# Fitting a nanobody to a TFIIB-type zinc ribbon protein

A surface that mixes acidic and polar groups with prolines, leucines and aromatic rings poses a double problem. A binder must cover the nonpolar patches while offering partners to the polar groups it shields from water. Here that surface, made largely of loops and a stretch of strand, belongs to a TFIIB-type zinc ribbon-containing protein from Priestia, and the binder is a nanobody of 125 residues.

The target sequence, possibly one domain of the protein: MTNQQVIQQQFLDKFLDFILVKCPNCELCARVVKLDKKLSGSTHSCTCPHCGYLDVTNADSQGPLELSEAVDPFFQLPLYLETICPERRLWAYNLDHLQYIESYIEVKTCGACFDELSVEHSLPDWVIHKQKEALNEIQRLKDTVFCTFK

The starting nanobody: QVQLQESGGGLVQPGGSLRLSCAASGFTRTINVMGWFRQAPGKEREFVAASRKYSGRTNYADSVKGRFTISTDNAKNTVYLQMNSLNSGDTAVYYCAARNRGGYDVDRPERYDYWGQGTQVTVSS

Residues are numbered sequentially along each chain, not by an antibody scheme. Every structure and outcome here is computed rather than measured, so effects on binding are best read as plausible estimates. Each step makes one or two replacements in the working design, the best nanobody so far, within its binding loops CDR1, CDR2 and CDR3.

## Step 1: R101Y and G102I

In the binder's CDR3, R101 lies against target D55 and forms a salt bridge with it, while G102 grazes target F75 and L77. Replacing both brings a large predicted loss, and the working design stays as it is.

The variant has no reliable placement on the target. Losing the charge pair could be responsible, as could forcing a branched side chain into a glycine position.

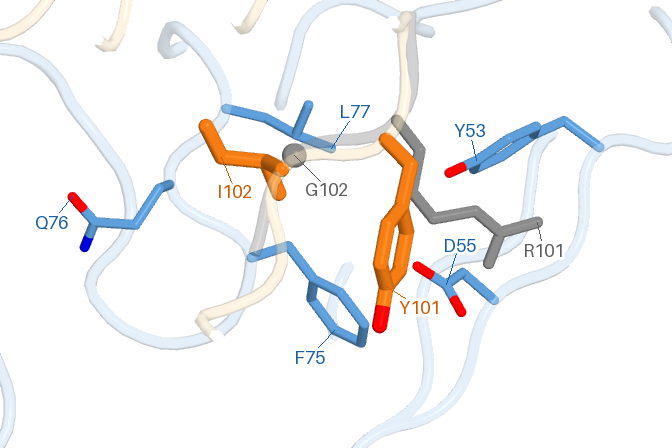
R101Y and G102I are laid onto the earlier pose near target Y53, D55, F75 and L77, with old side chains in gray, new ones in orange and target residues in blue. These views use one predicted model apiece and draw its polar contacts as dashes; the text follows the consensus of the predictions, so the two can differ.

## Step 2: N100D

The binder's N100, also in CDR3, rests on target P24. Aspartate keeps nearly the same shape but adds a negative charge. The result is a large predicted loss, with no trustworthy pose, so asparagine stays.

The proline contact alone does not explain this. Perhaps the neutral amide helps to shape the loop, or a carboxylate is unwelcome near the target's acidic groups.

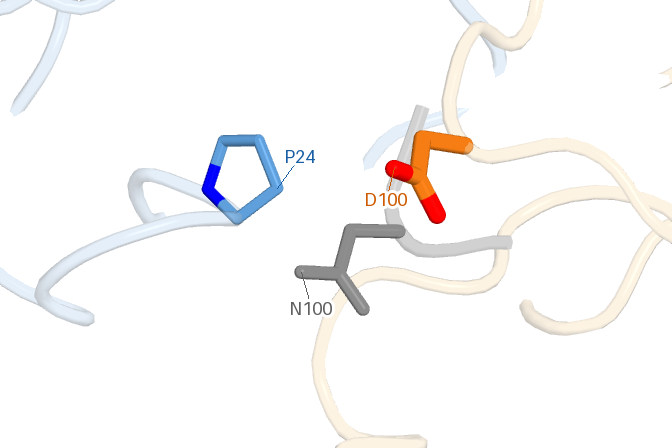
N100D is shown beside target P24.

## Step 3: R57I and Y104V

R57 in the binder's CDR2 forms a salt bridge with target E66 and hydrogen bonds to S68 and the L67 backbone. Y104 in CDR3 nestles among target Q62, E66, F74 and Q76, hydrogen bonding to Q76 and the backbones of E66 and P73. The pair is rejected with a large predicted loss.

No dependable pose emerges. Neither new side chain can form hydrogen bonds, which probably matters, although the cost cannot be divided between them.

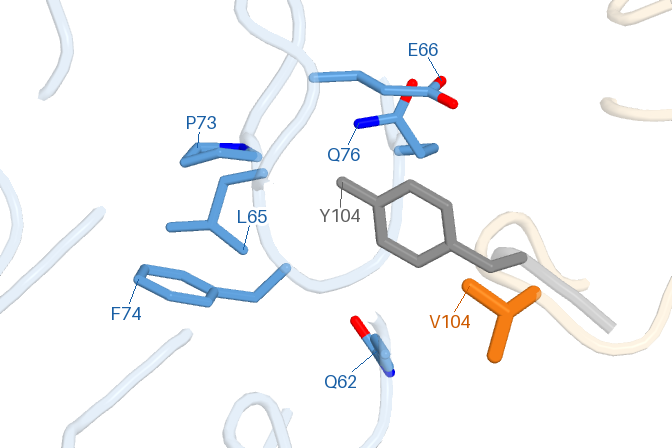
Y104V is laid onto the earlier pose among target Q62, E66, P73, F74 and Q76.

## Step 4: S55V and Y104D

S55 in CDR2 only brushes target S68, V71 and Q76, whereas the binder's Y104 is well surrounded by target Q62, F74 and their neighbors. A large predicted loss follows, and neither replacement is kept.

The variant's position on the target is uncertain. A small, charged aspartate seems a poor substitute for a packed ring, though the valine may contribute too.

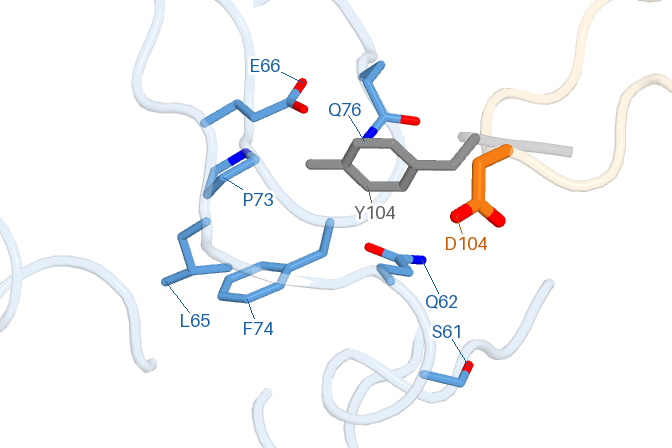
Y104D appears with target Q62, E66, F74 and Q76.

## Step 5: N100S and R101N

These replacements shorten adjacent CDR3 side chains, the one resting on target P24 and the one paired with target D55. Together they produce a large predicted loss and are set aside.

There is no credible pose to inspect. As in step 1, the positive charge facing target D55 disappears, a plausible cause that neither step isolates.

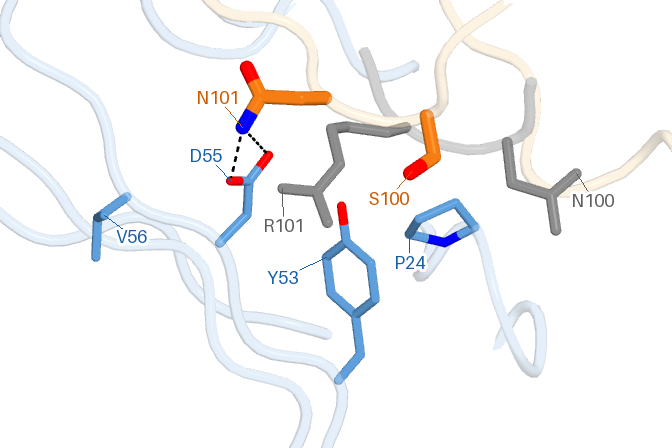
N100S and R101N are shown near target P24, Y53 and D55.

## Step 6: N32D and N100D

N32 in CDR1 touches target L77, and the binder's N100 touches target P24. Turning both amides into acids gives a large predicted loss, again without a settled pose, so the starting sequence remains the working design.

N100D alone is already costly, so this step says little about aspartate at binder position 32.

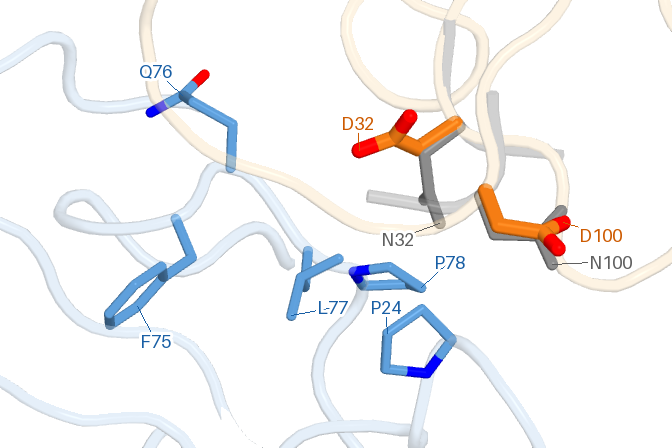
N32D and N100D are laid onto the earlier pose near target P24, L77 and P78.

## Step 7: S55T

The binder's S55 sits at the edge of contact with target S68, V71 and Q76. Threonine retains its hydroxyl and adds a methyl group. This yields a predicted gain, and S55T enters the working design.

T55 now presses against target V71. Elsewhere, binder R101 picks up target Y53, and binder Y104 trades target Q62 for L65. The extra carbon probably fills some slack at the interface without sacrificing polarity.

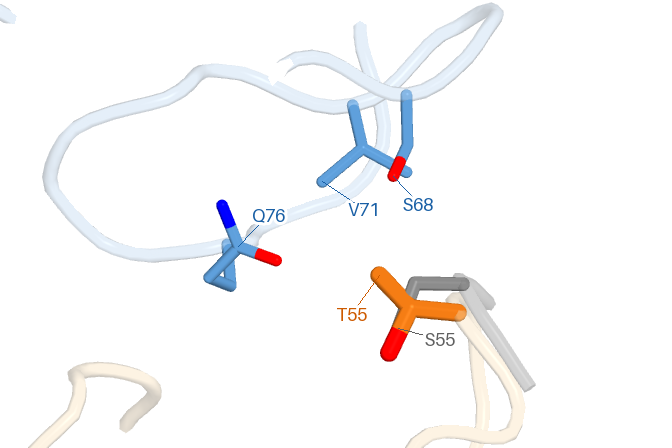
S55T is shown with target S68, V71 and Q76.

## Step 8: R29P and N32V

In CDR1, R29 forms a salt bridge with target E27, while N32 now only skims target P24, L77 and P78. The outcome is a predicted gain, and both replacements are carried forward.

Binder P29 meets target N25, and binder V32 fits against target P24 and L77. Binder T30 leaves target E27, and its hydrogen bond to P24 becomes one between backbones. Target Q76 gains a hydrogen bond from binder R52 and contact with binder T55, which leaves target V71. Valine plausibly suits the nonpolar patch and proline may stiffen the loop, but neither can be credited alone.

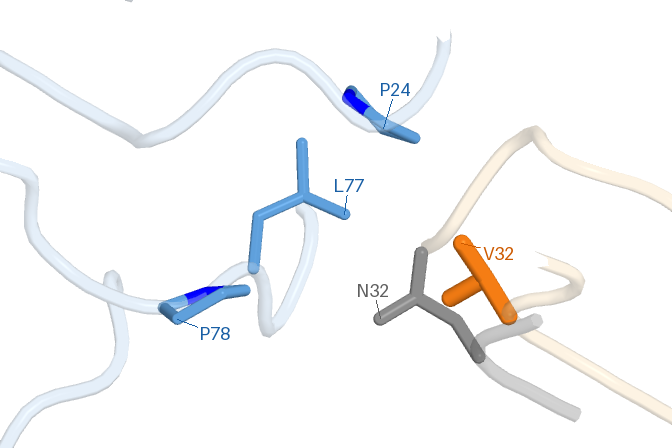
N32V is shown with target P24, L77 and P78.

## Step 9: N100R and D105E

In the working design's CDR3, N100 hydrogen bonds through its backbone to target Y53, and D105 scarcely reaches target S61. Lengthening both side chains leads to a predicted loss, so the pair is dropped.

Binder R100 keeps the backbone bond, and binder E105 adds a hydrogen bond to target T57. Although CDR2 gains contacts with target V71 and Q76, its R52 loses a salt bridge to target E66, and CDR1 loses its contact with target N25 and its backbone bond to P24. These distant losses may outweigh the additions.

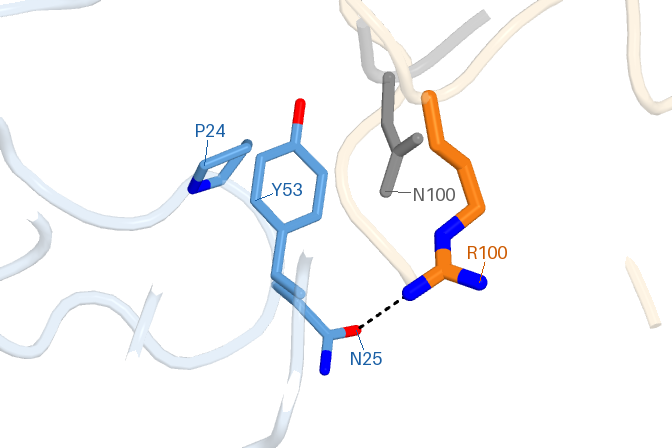
N100R appears near target P24, N25 and Y53.

## Step 10: Y104F and R111K

The binder's Y104 contacts target Q62, L65, E66, F74 and Q76 and hydrogen bonds to the E66 and P73 backbones. R111, further along CDR3, forms a salt bridge with target D55. The two replacements deliver a predicted gain and join the working design.

Binder F104 lies against target T57, N58, A59, Q62 and F74, with its backbone bonded to T57, while binder K111 makes no lasting contact. In CDR2, T55 gains a hydrogen bond to target Q76, and R57 gains one to the target E66 backbone. Binder R52 gives up its polar links to target E66 and Q76, and binder G103 its backbone bond to target F75.

Removing the hydroxyl may free the ring to find a better seat, although the lysine's share is unknown.

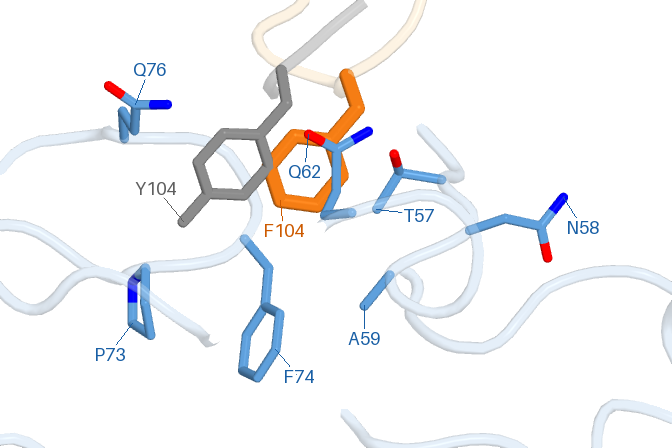
Y104F is shown among target T57, N58, A59, Q62 and F74.

## Step 11: R52K and R57L

Both CDR2 arginines lean on target Q76. Binder R57 also holds target E66 by a salt bridge and a hydrogen bond to its backbone, and bonds to target S68. The predicted loss is large, and both arginines stay.

The variant cannot be placed with confidence. Lysine preserves charge whereas leucine does not, so suspicion falls mainly on R57L.

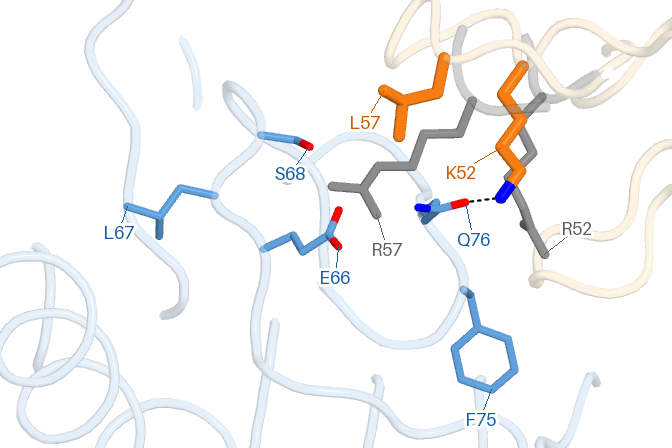
R52K and R57L appear with target E66, S68 and Q76.

## Step 12: R52W and R57T

Here a bulky ring replaces the binder arginine beside target Q76, and a short polar side chain replaces the one reaching target E66 and S68. A large predicted loss rules out the pair.

Binder W52 touches and hydrogen bonds to target Q76, but the new threonine finds no stable partner. CDR3 regains its backbone bond to target F75 while losing others to D55 and T57. Threonine is probably too short to do the arginine's work, and tryptophan may disturb the neighboring loop.

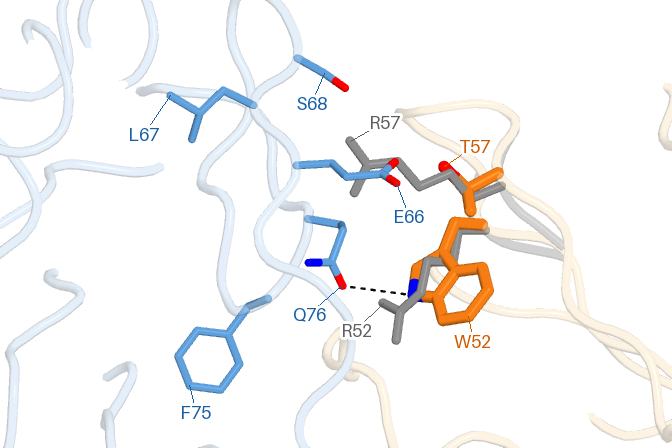
R52W and R57T are shown near target E66, S68, F75 and Q76.

## Step 13: T30I and R57S

T30 in CDR1 rests on target P24, while R57 in CDR2 engages target E66, S68 and Q76. This combination comes out as a predicted loss and is not adopted.

Binder I30 contacts target P24 and E27 and forms a backbone bond with P24, but binder S57 has no persistent contact. The loss is milder than in the other steps that remove R57, so isoleucine may partly compensate, or serine may be less disruptive.

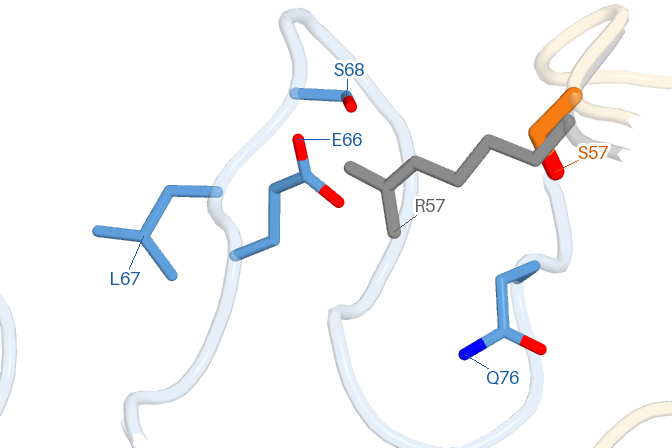
R57S is shown with target E66, L67, S68 and Q76.

## Step 14: Y54P

Y54 in CDR2 lies against target P78, and aromatic rings often pair well with proline. Its replacement causes a large predicted loss, leaving no convincing pose, and tyrosine is retained.

The change removes the aromatic surface and also restricts the binder's backbone. Either effect could account for the result.

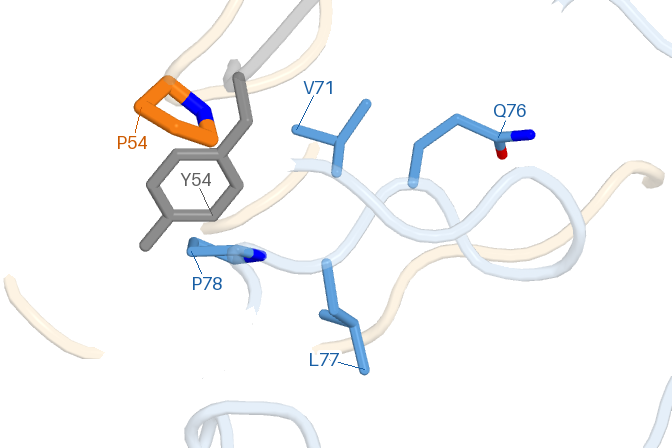
Y54P appears near target V71, Q76, L77 and P78.

## Step 15: T30S

The binder's T30 touches target P24, and serine trims away its methyl group. Predicted binding is essentially unchanged, and the working design keeps threonine.

Binder S30 still rests on the same proline, suggesting that the methyl contributes little.

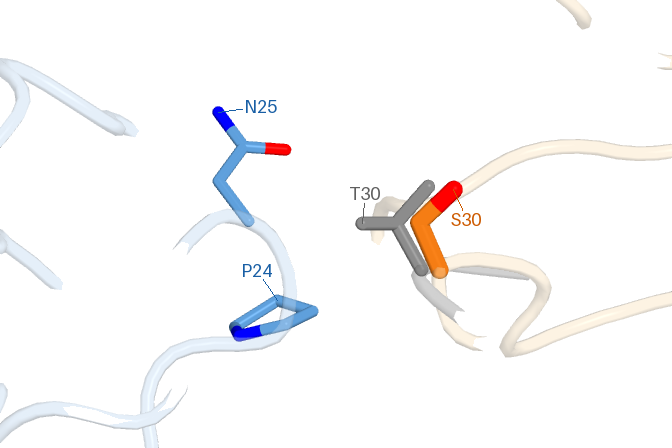
T30S is shown beside target P24 and N25.

## Step 16: T30N and R52G

Binder T30 contacts target P24, and binder R52 contacts target Q76. Replacing them incurs a large predicted loss, so both remain.

Binder N30 hardly reaches target P24 and N25, and binder G52 holds no contact. The pose shifts, breaking hydrogen bonds from binder T55 and R57 to target Q76, E66 and S68. The bulk of R52 may help position its neighbors, though T30N could also be involved.

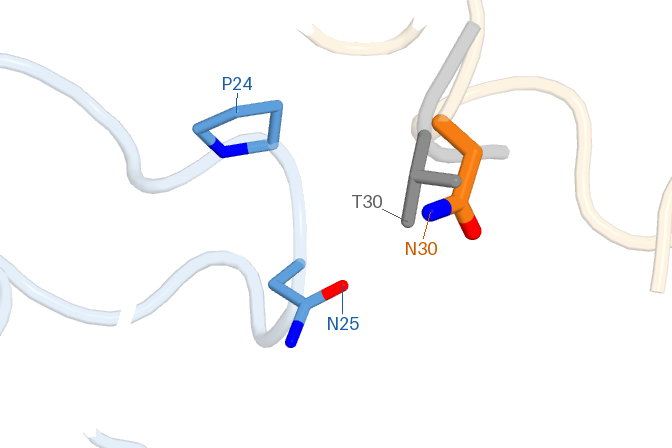
T30N is shown beside target P24 and N25.

## Step 17: R57L

The binder's R57, with its salt bridge to target E66 and hydrogen bonds to S68 and the E66 backbone, is now replaced alone. Leucine gives a large predicted loss and is discarded.

Binder L57 makes only glancing contact with target E66 and Q76. The site appears to need arginine's combination of reach, charge and hydrogen bond donors, which isoleucine, threonine and serine also lack.

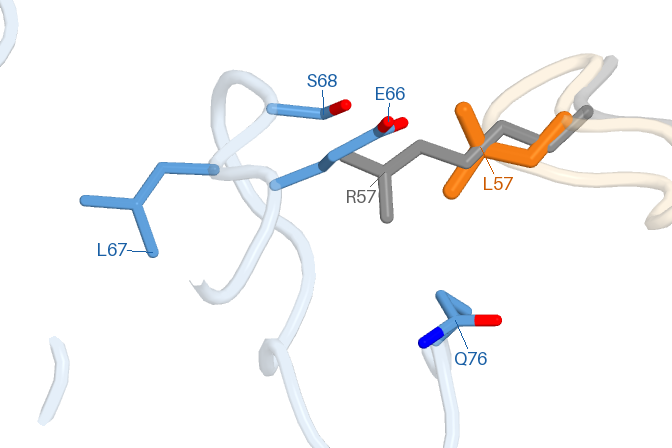
R57L appears with target E66, L67, S68 and Q76.

## The resulting design

The best design carries R29P, N32V, S55T, Y104F and R111K. It shows a large predicted gain over the start, and its interface is modelled with confidence.

Its sequence: QVQLQESGGGLVQPGGSLRLSCAASGFTPTIVVMGWFRQAPGKEREFVAASRKYTGRTNYADSVKGRFTISTDNAKNTVYLQMNSLNSGDTAVYYCAARNRGGFDVDRPEKYDYWGQGTQVTVSS

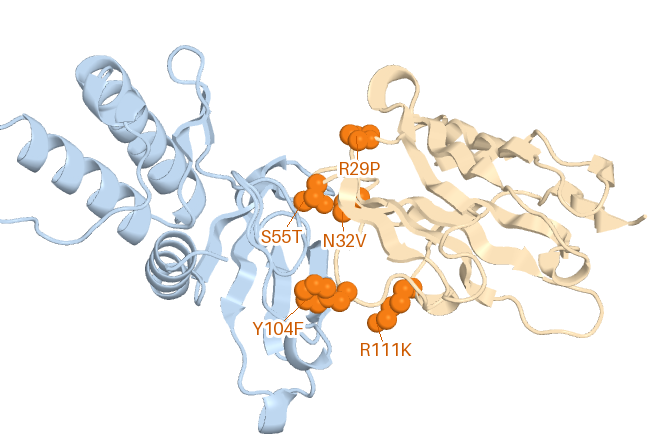
The whole final complex shows the target in pale blue and the binder in pale orange, with side chains that differ from the start as orange spheres.

## What this target wants from a binder

In CDR2, the predictions favor arginine at position 57, facing target E66 and S68, and tyrosine at 54, against target P78. They also favor threonine over serine at 55, where it ends up touching and hydrogen bonding to target Q76. Single replacements support all three choices. Binder R52 also lies on Q76, but is only ever changed alongside another residue.

In CDR3, the modelled backbone hydrogen bonds along target Y53, D55 and T57. The favored loop keeps N100, R101 and the glycines at 102 and 103, with an aromatic ring at 104 beside target Q62 and F74. Phenylalanine is preferred there, at least together with K111. In CDR1, the predictions favor nonpolar V32, introduced with P29, against target P24 and L77, while binder position 30 accepts threonine or serine.

The clearest things to avoid in the binder are aspartate at 100, proline at 54 and a shorter, uncharged residue at 57. Paired replacements also caution against removing R52, R101 or the ring at 104. Salt bridges need judging individually: those of binder R29 and R111 disappear in steps with predicted gains, whereas every step that removes R57 brings a predicted loss.